Designing a helical minibinder against NusG

A small binder on NusG has to reconcile two kinds of chemistry. The site offers exposed aromatic and aliphatic side chains, which favor burial, alongside acidic and basic ones, which need water or a polar partner. The target was the actinomycete transcription termination/antitermination protein NusG, and the binder was two helices joined by a loop. All structures and changes in binding described here came from computer modelling of the complex, not from measurement.

Target sequence: MSVLPGDWYVIHSYAGYENRVKSNLETRITSLNMEEYIFQIEVPMEEVVEVKANAQKKVVKRVRIPGYVLVRMDLTDASWGAVRHTPGVTGFVGHTHSPVPLTISEVISMLAPTFEPAPGATGAAAGGAAPARPIEVDFTVGESITVTDGPFEGMPASISEIQPESGKLKVLVSIFGRDTPVELAFGQVAKI

Starting binder: GEYEIEQLIRILIGLMREFRFNFELFRDNPGNYYIRRAARERMISLLRTMPDIIEMLIEALEQQ

Predicted structure:
């Protein structure tokens, strides 16, 4: 079970500057020798169907979360400073003096493609193949699993519902002998 | 017991952290249907979980 180093953080930038911030930070990582601490920079993107004035539909690609850039990094005073002082960065999302890393569910939610059309989008989503789905793990209703991420990490649960189109599971988490319904992403559980 | 109380507090803190994260996504993305819908649905899901945890915490405290 290989785990990539670092945690994911959200940094705030001016809206419209997300890709510029990514480029600026990549340059700073090299010039400040921060490659050992700052590993990955992502600007979440989405595809949206626009209806043009001539009734023609066009798929356009745009920044999914204006003003936000995701960075996978080990947080130290030096790496924090390298990111914070990058032109266009206004700060880390979270506590003023203690950035809070994203959970795996939050990262998946921000980076994964969505299968639902935007309001006003028509037709294309209904007839097209869905974007590549999160694959793989075969889950079965009633199956026992362990929660691997989030507030319920380390707790046993059983699957009550599977929603593969959204990548979500409804589980019953056993908390001191009481079953509590919780919604989780596929990446937050592991088979026992 | 104190272990039970401590674990329930940890769970509540985690739920509130995730709730706050989703509220910020919802607030800060007024033109993005997917993000706002996902954030709103997650906030509601987290809120629906909290009463069970709060009740367990109350019960644990009453046993002190």
């Amino acid at each position: 079970m290989s785990v990539l180093p670092g945690d994911w953080y959200v940094i705030h930038s001016y809206a419209g500057y997300e890709n510029r911030v990514k480029s600026n930070l990549e340059t700073r990582i090299t010039s400040l020798n921060m490659e050992e601490y700052i590993f990955q920079i992502e600007v979440p993107m989405e595809e949206v169907v626009e209806v043009k004035a001539n009734a023609q539909k066009k798929v356009v690609k745009r920044v999914r979360i204006p003003g936000y850039v995701l960075v996978r990094m080990d947080l130290t005073d030096a790496s924090w400073g390298a990111v914070r002082h990058t032109p266009g960065v206004t700060g880390f999302v979270g506590h003023t003096h203690s950035p809070v890393p994203l959970t795996i569910s939050e990262v998946i939610s921000m980076l994964a493609p969505t299968f639902e059309p935007a309001p006003g989008a028509t037709g294309a989503a209904a007839g097209g193949a869905a974007p590549a789905r999160p694959i793989e793990v075969d889950f079965t209703v009633g199956e026992s699993i362990t929660v691997t991420d989030g507030p319920f990490e380390g707790m046993p649960a059983s699957i009550s519902e599977i929603q593969p189109e959204s990548g979500k599971l409804k589980v019953l988490v056993s908390i001191f002998g009481r079953d509590t319904p919780v919604e989780l992403a596929f990446g937050q559980v592991a088979k026992i | 017991g104190e272990y039970e109380i401590e674990q329930l507090i940890r769970i509540l803190i985690g739920l509130m952290r995730e709730f706050r994260f989703n509220f910020e996504l919802f607030r800060d993305n007024p033109g993005n249907y997917y993000i706002r819908r996902a954030a709103r649905e997650r906030m509601i899901s987290l809120l629906r979980t909290m009463p069970d945890i709060i009740e367990m915490l109350i019960e644990a405290l009453e046993q002190q």

Each round applied substitutions to the incumbent, the best binder so far, and was compared with it. At the start, the binder's first helix ran past target F176, M155, F152 and P151 toward L102 and M110, while its second reached from target R64 and E116 to I175 and R178.

Round 1 tried I11N/F21L/S45P. In the first helix, I11 packed against target F152 and M155, and F21 against target L102, E106 and M110. In the second, S45 only grazed target E183. Predicted affinity fell, and the model could not place the variant with confidence. A polar amide in a nonpolar patch, a lost ring and a proline within a helix were all plausible causes.

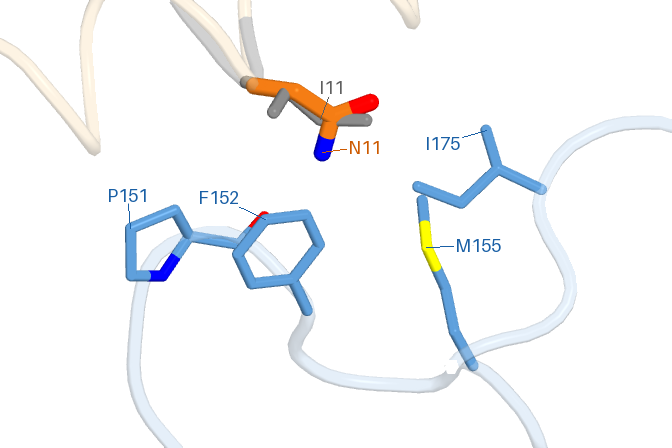
I11N near target P151, F152, M155 and I175, overlaid on the earlier pose, with the old side chain gray, the new one orange and target residues blue. These views use one predicted model apiece and draw its polar contacts as dashes; some don't hold up in repeat predictions, and the text doesn't count them.

Round 2 made I11W alone, replacing the isoleucine that lay on target F152 and M155. Predicted affinity fell sharply, with no reliable docking arrangement. Tryptophan is also hydrophobic, so the likely problem was fit: its rigid double ring may have been too large for this space.

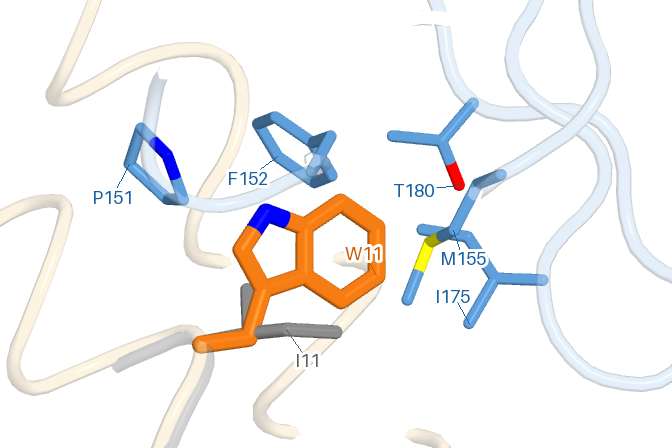
I11W overlaid on the earlier pose beside target P151, F152, M155, I175 and T180.

In round 3 the substitutions were L8S/F21K/Y33L. L8 rested on target F176, F21 on target L102, E106 and M110, and Y33 on target P119. The result was a large fall in predicted affinity and an uncertain pose. Making two nonpolar contact residues polar probably cost packing, though the three effects could not be separated.

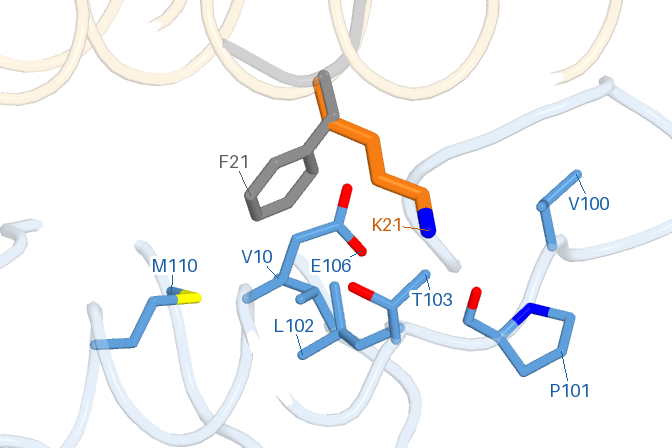
F21K overlaid on the earlier pose among target V10, V100, P101, L102, T103, E106 and M110.

Round 4 introduced E4V/Y34F/R37M. E4 lay against target F176, and R37 formed a salt bridge with target E116. Y34 packed along target T114 and E116 to A118, hydrogen bonding to the backbone of the latter stretch. Predicted affinity dropped, and no dependable pose emerged. All three substitutions removed polar groups, which may have cost hydrogen bonds or left more greasy surface exposed.

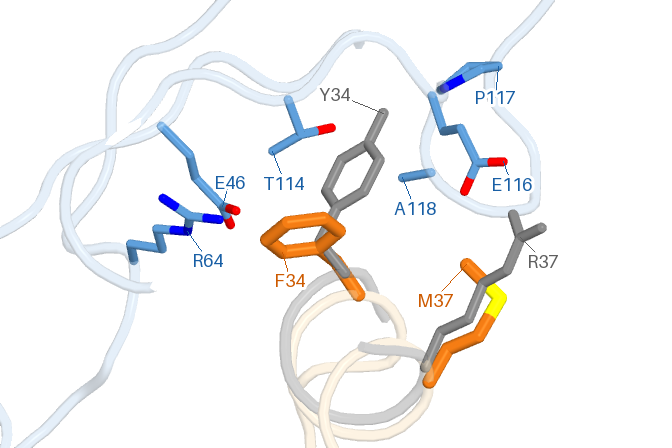
Y34F and R37M overlaid on the earlier pose with target E46, R64, T114, E116, P117 and A118.

Round 5 tested A38E/S45A/L46R in the second helix. Neither A38 nor L46 had a stable target contact, and S45 brushed target E183. Predicted affinity rose, and this variant became the incumbent. E38 formed a salt bridge with target K168 and A45 packed on target E183, while R46 had no steady partner. Binder E18 also gained packing on target P151, and R42 lost its hydrogen bond to the target E183 backbone. The new charge pair and alanine's preference for helices could both have helped.

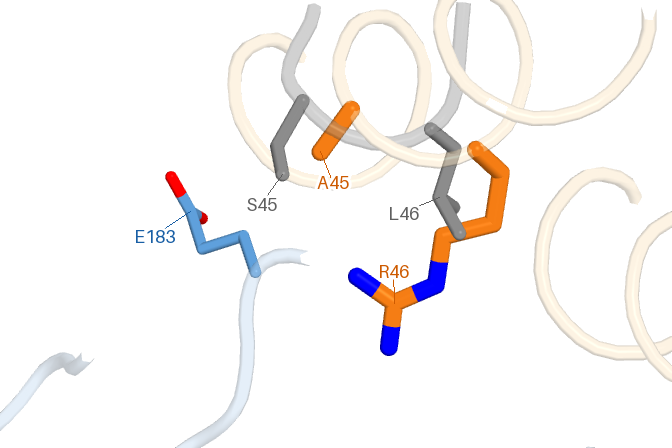
S45A and L46R beside target E183.

Round 6 was the single substitution R37K, at the arginine paired with target E116. Predicted affinity was essentially unchanged, so the incumbent stayed. The pose shifted and K37 made no lasting contact, suggesting that this salt bridge was dispensable.

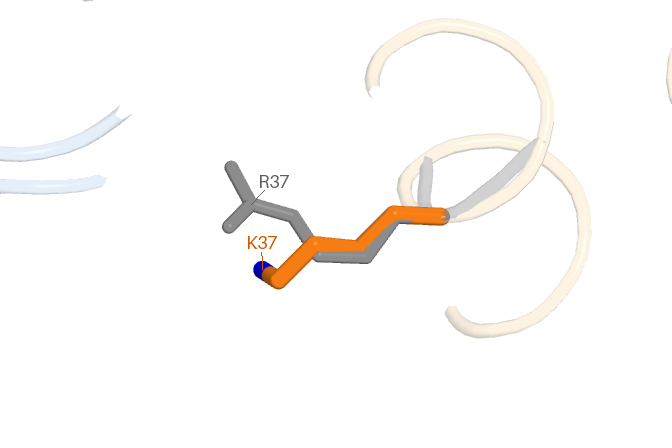
R37K with the old binder overlaid on the new pose and no target residue close enough to draw.

Round 7 made M56Y, where the methionine in the second helix packed against target I175 and R178. Predicted affinity rose, and Y56 was carried forward. The tyrosine kept both contacts and added packing and a hydrogen bond with target T180. As the pose shifted, binder E4 gained a salt bridge to target R178, and R46 a hydrogen bond to the target E183 backbone. Tyrosine probably suited this mixed surface by offering a ring for the nonpolar atoms and a hydroxyl for the threonine.

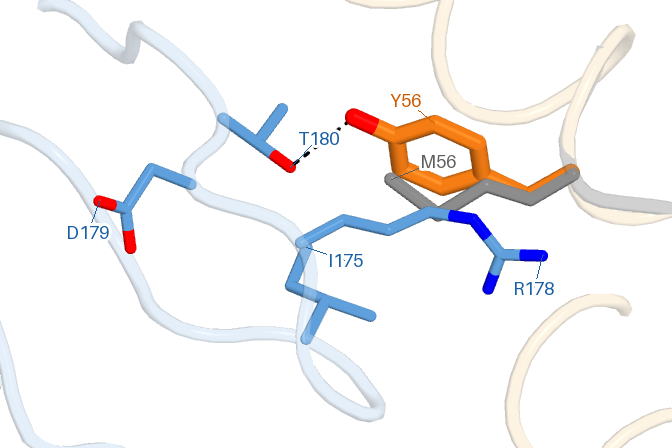
M56Y by target I175, R178, D179 and T180, with the old binder overlaid on the new pose.

Round 8 combined E18R/E38A/R46A. E18 packed on target P151, E38 paired with target K168, and R46 bonded to the target E183 backbone. Predicted affinity fell steeply. In an altered pose, R18 formed a salt bridge with target E106, but A38 only skimmed target S109 and A46 had no steady contact. Binder A45 and T49 also lost their hold on target E183 and P181. The new salt bridge and a few gains elsewhere apparently could not offset the loosened second helix.

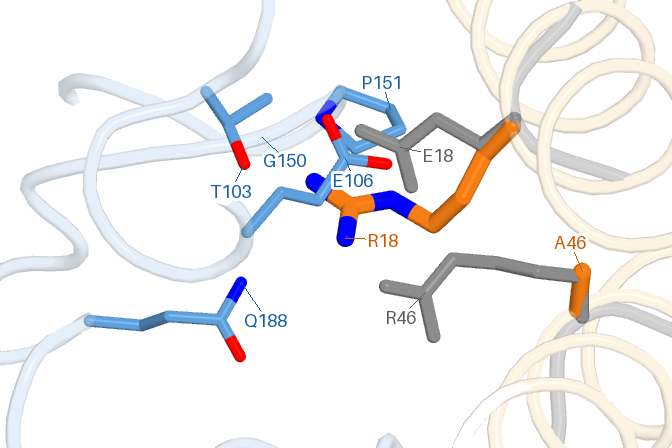
E18R and R46A with target T103, E106, G150, P151 and Q188, the old binder overlaid on the new pose.

Round 9 tried I35L/E41D/R42S. In the incumbent, I35 was in slight contact with target M110 and E41 with target K168, while R42 had no regular partner. Predicted affinity increased, and all three substitutions were kept. The pose moved, leaving L35 and D41 without stable contacts and S42 just reaching target K168. Binder R46 lost its backbone hydrogen bond. These contacts did not explain the gain.

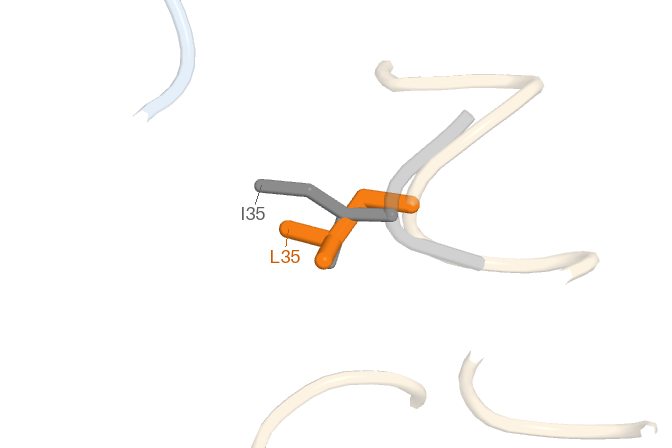
I35L with the old binder overlaid on the new pose and no target residue within drawing range.

Round 10 introduced L8D/I11K/R46E. I11 still packed on target F152 and M155, while L8 lightly touched target I175 and R46 target E183. A large fall in predicted affinity followed, with no trustworthy pose. Placing two charges against the hydrophobic patch was probably costly, and E46 on the binder may also have repelled target E183.

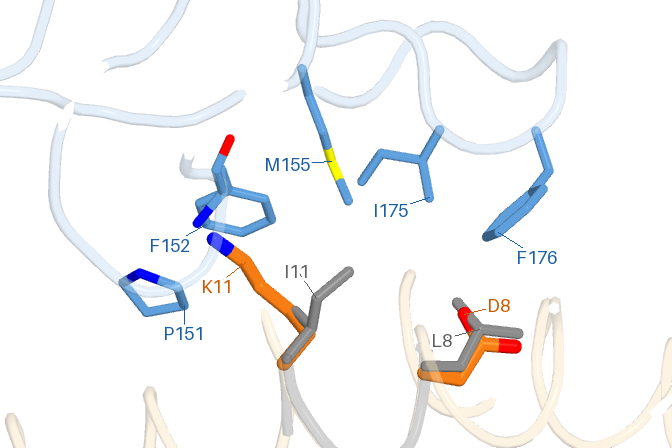
I11K and L8D overlaid on the earlier pose near target P151, F152, M155, I175 and F176.

Round 11 tested E4L/Y33D/E38K. E4 packed on target F176 and paired with target R178, whereas Y33 and E38 by then had no steady contacts. Predicted affinity dropped sharply. L4 kept the packing but could not form the salt bridge, D33 stayed unengaged, and K38 grazed target S109. In the shifted pose, binder F21 and T49 gained packing, but Y56 lost its packing on target T180. The missing salt bridge may have mattered, as may the charge reversal at binder position 38.

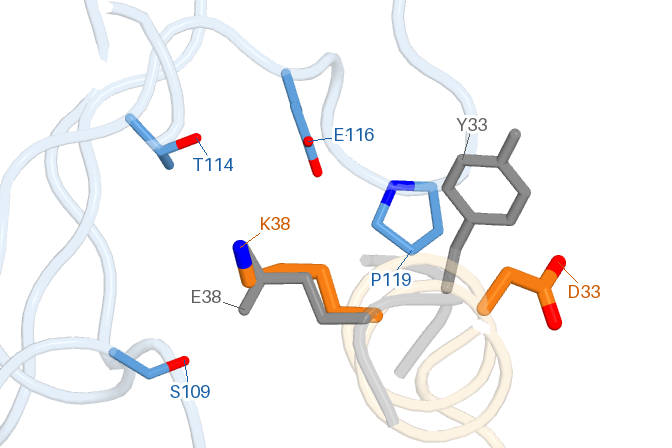
E38K and Y33D with target S109, T114, E116 and P119, the old binder overlaid on the new pose.

Round 12 made Y33F/Y34L/Y56W. Y33 and Y34 had no persistent contacts in the incumbent, while Y56 packed on target I175, R178 and T180 and hydrogen bonded to T180. Predicted affinity fell. F33 and L34 remained unengaged. W56 extended its packing to target D179 but lacked the hydrogen bond, and binder E4 lost its salt bridge as the pose moved. Binder D52 bonded to target T180 instead, and I11 reached target I175. A larger ring seemed no replacement for tyrosine, although it was not tested alone.

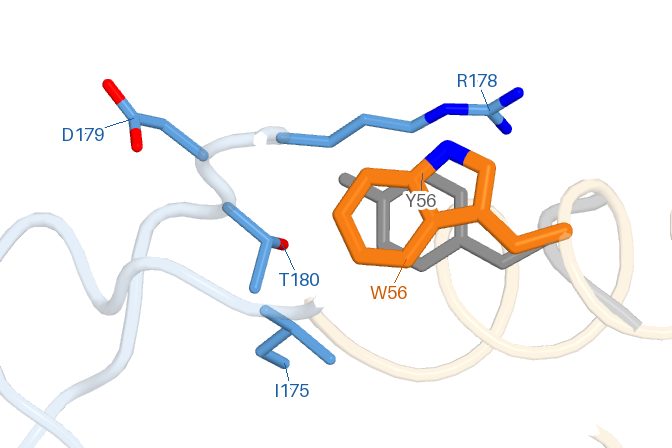
Y56W by target I175, R178, D179 and T180, with the old binder overlaid on the new pose.

Round 13 tried G14D/F21V/I53A. G14 lay just within reach of target P151, and I53 of target F152 and I175. F21 had no steady contact in this incumbent. Predicted affinity fell by a wide margin, and the binder's placement became uncertain. Aspartate may have crowded a close approach that glycine allowed, while the smaller valine and alanine may have weakened packing within the binder.

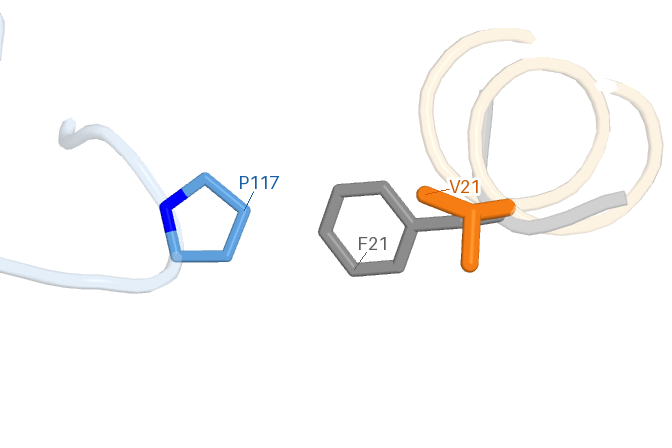
F21V overlaid on the earlier pose near target P117.

In round 14 the substitutions were L25Q/Y56L/E59L. L25 had no stable partner, Y56 held target I175, R178 and T180, and E59 formed a salt bridge with target R178. There was a steep fall in predicted affinity. Q25 stayed unengaged, L56 kept only target I175 and R178, and L59 scarcely reached that arginine. Binder E4 lost its salt bridge too as the pose changed. Losing both acidic partners of target R178 and the bond to T180 probably outweighed new packing on target F152 and F176.

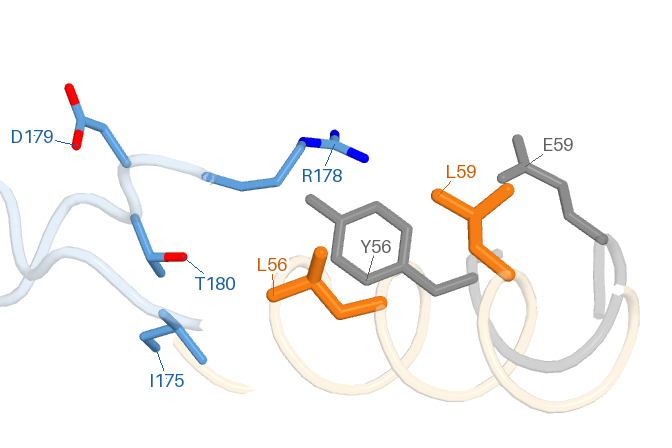
Y56L and E59L beside target I175, R178, D179 and T180.

Round 15 tested D52P/Y56M/L61I. D52 packed on target T180, Y56 touched target I175, R178 and T180, and L61 had no steady contact. Predicted affinity declined. P52 kept its packing and I61 remained unengaged, but M56 lost target T180. The pose shifted, adding packing on target F152 and F176 but breaking binder E4's salt bridge and R10's hydrogen bond to the target P151 backbone. This agreed with round 7's preference for tyrosine, though proline may also have strained the helix.

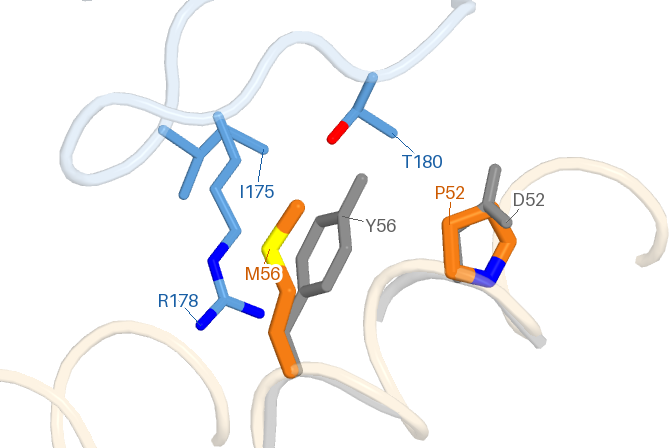
Y56M and D52P with target I175, R178 and T180, the old binder overlaid on the new pose.

Round 16 introduced Q7L/F19Y/P51R. Q7 packed on target F176, and neither F19 nor P51 had a steady contact. Predicted affinity rose, making this variant the incumbent. L7 packed on both target M155 and F176, while Y19 and R51 made no stable contacts. In the new pose, binder L8 packed on target F176, T49 packed on target F152, and R46 formed a salt bridge with target E183. Binder R10 and D52 lost their contacts with target P151 and T180. Leucine plausibly covered the hydrophobic patch better, and removing the proline may have steadied the second helix.

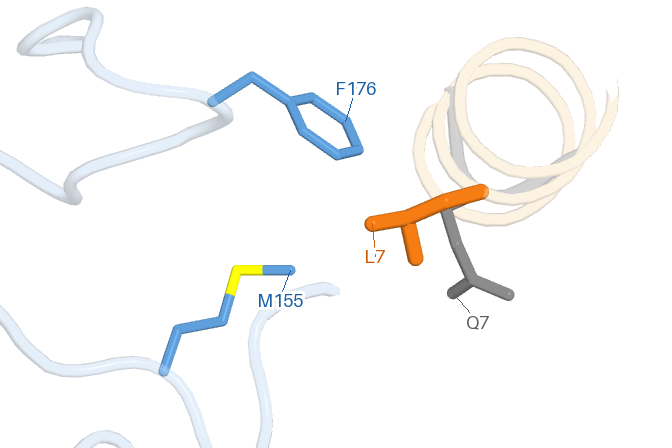
Q7L beside target M155 and F176, with the old binder overlaid on the new pose.

The best design overall was that of round 16, carrying Q7L/F19Y/I35L/A38E/E41D/R42S/S45A/L46R/P51R/M56Y. Its predicted affinity was far above the starting binder's, and its interface was modelled with confidence.

Final binder: GEYEIELLIRILIGLMREYRFNFELFRDNPGNYYLRREARDSMIARLRTMRDIIEYLIEALEQQ

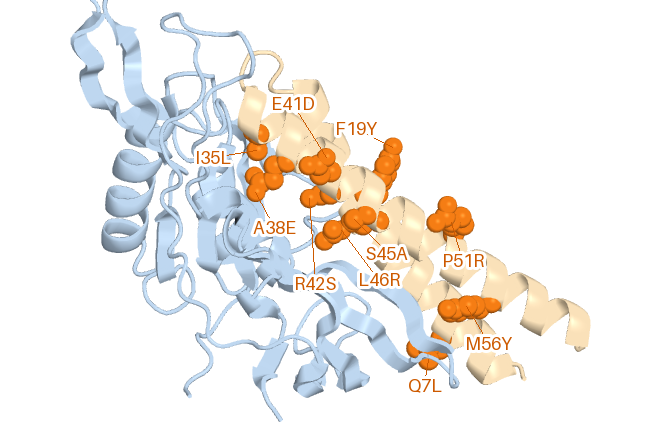
The whole final complex, with the target pale blue, the binder pale orange and side chains that differ from the start as orange spheres.

The predictions favor a binder that covers target P151, F152, M155 and F176 with medium-sized aliphatic side chains, here L7, L8, I11 and L15. At binder position 56 they favor tyrosine, which packs on target I175 and R178 and hydrogen bonds to T180. The preferences for Y56 over methionine and I11 over tryptophan rest on single substitutions, while the others are inferred from combined changes and modelled contacts. Binder F21 covers target L102, E106 and M110 in the final model, and every variant that replaced it fared worse.

Around these contacts, the predictions favor complementary charges: binder E4 and E59 for target R178, R46 for target E183, R17 for target E106, and E38 for target R64, though E38's partner varied with the pose. They disfavor polar or charged residues at binder positions 8 and 11, a bulky ring at 11, and the loss of Y56 or the acids facing target R178. Both variants that put proline into the second helix also lost predicted affinity, although other substitutions accompanied it each time.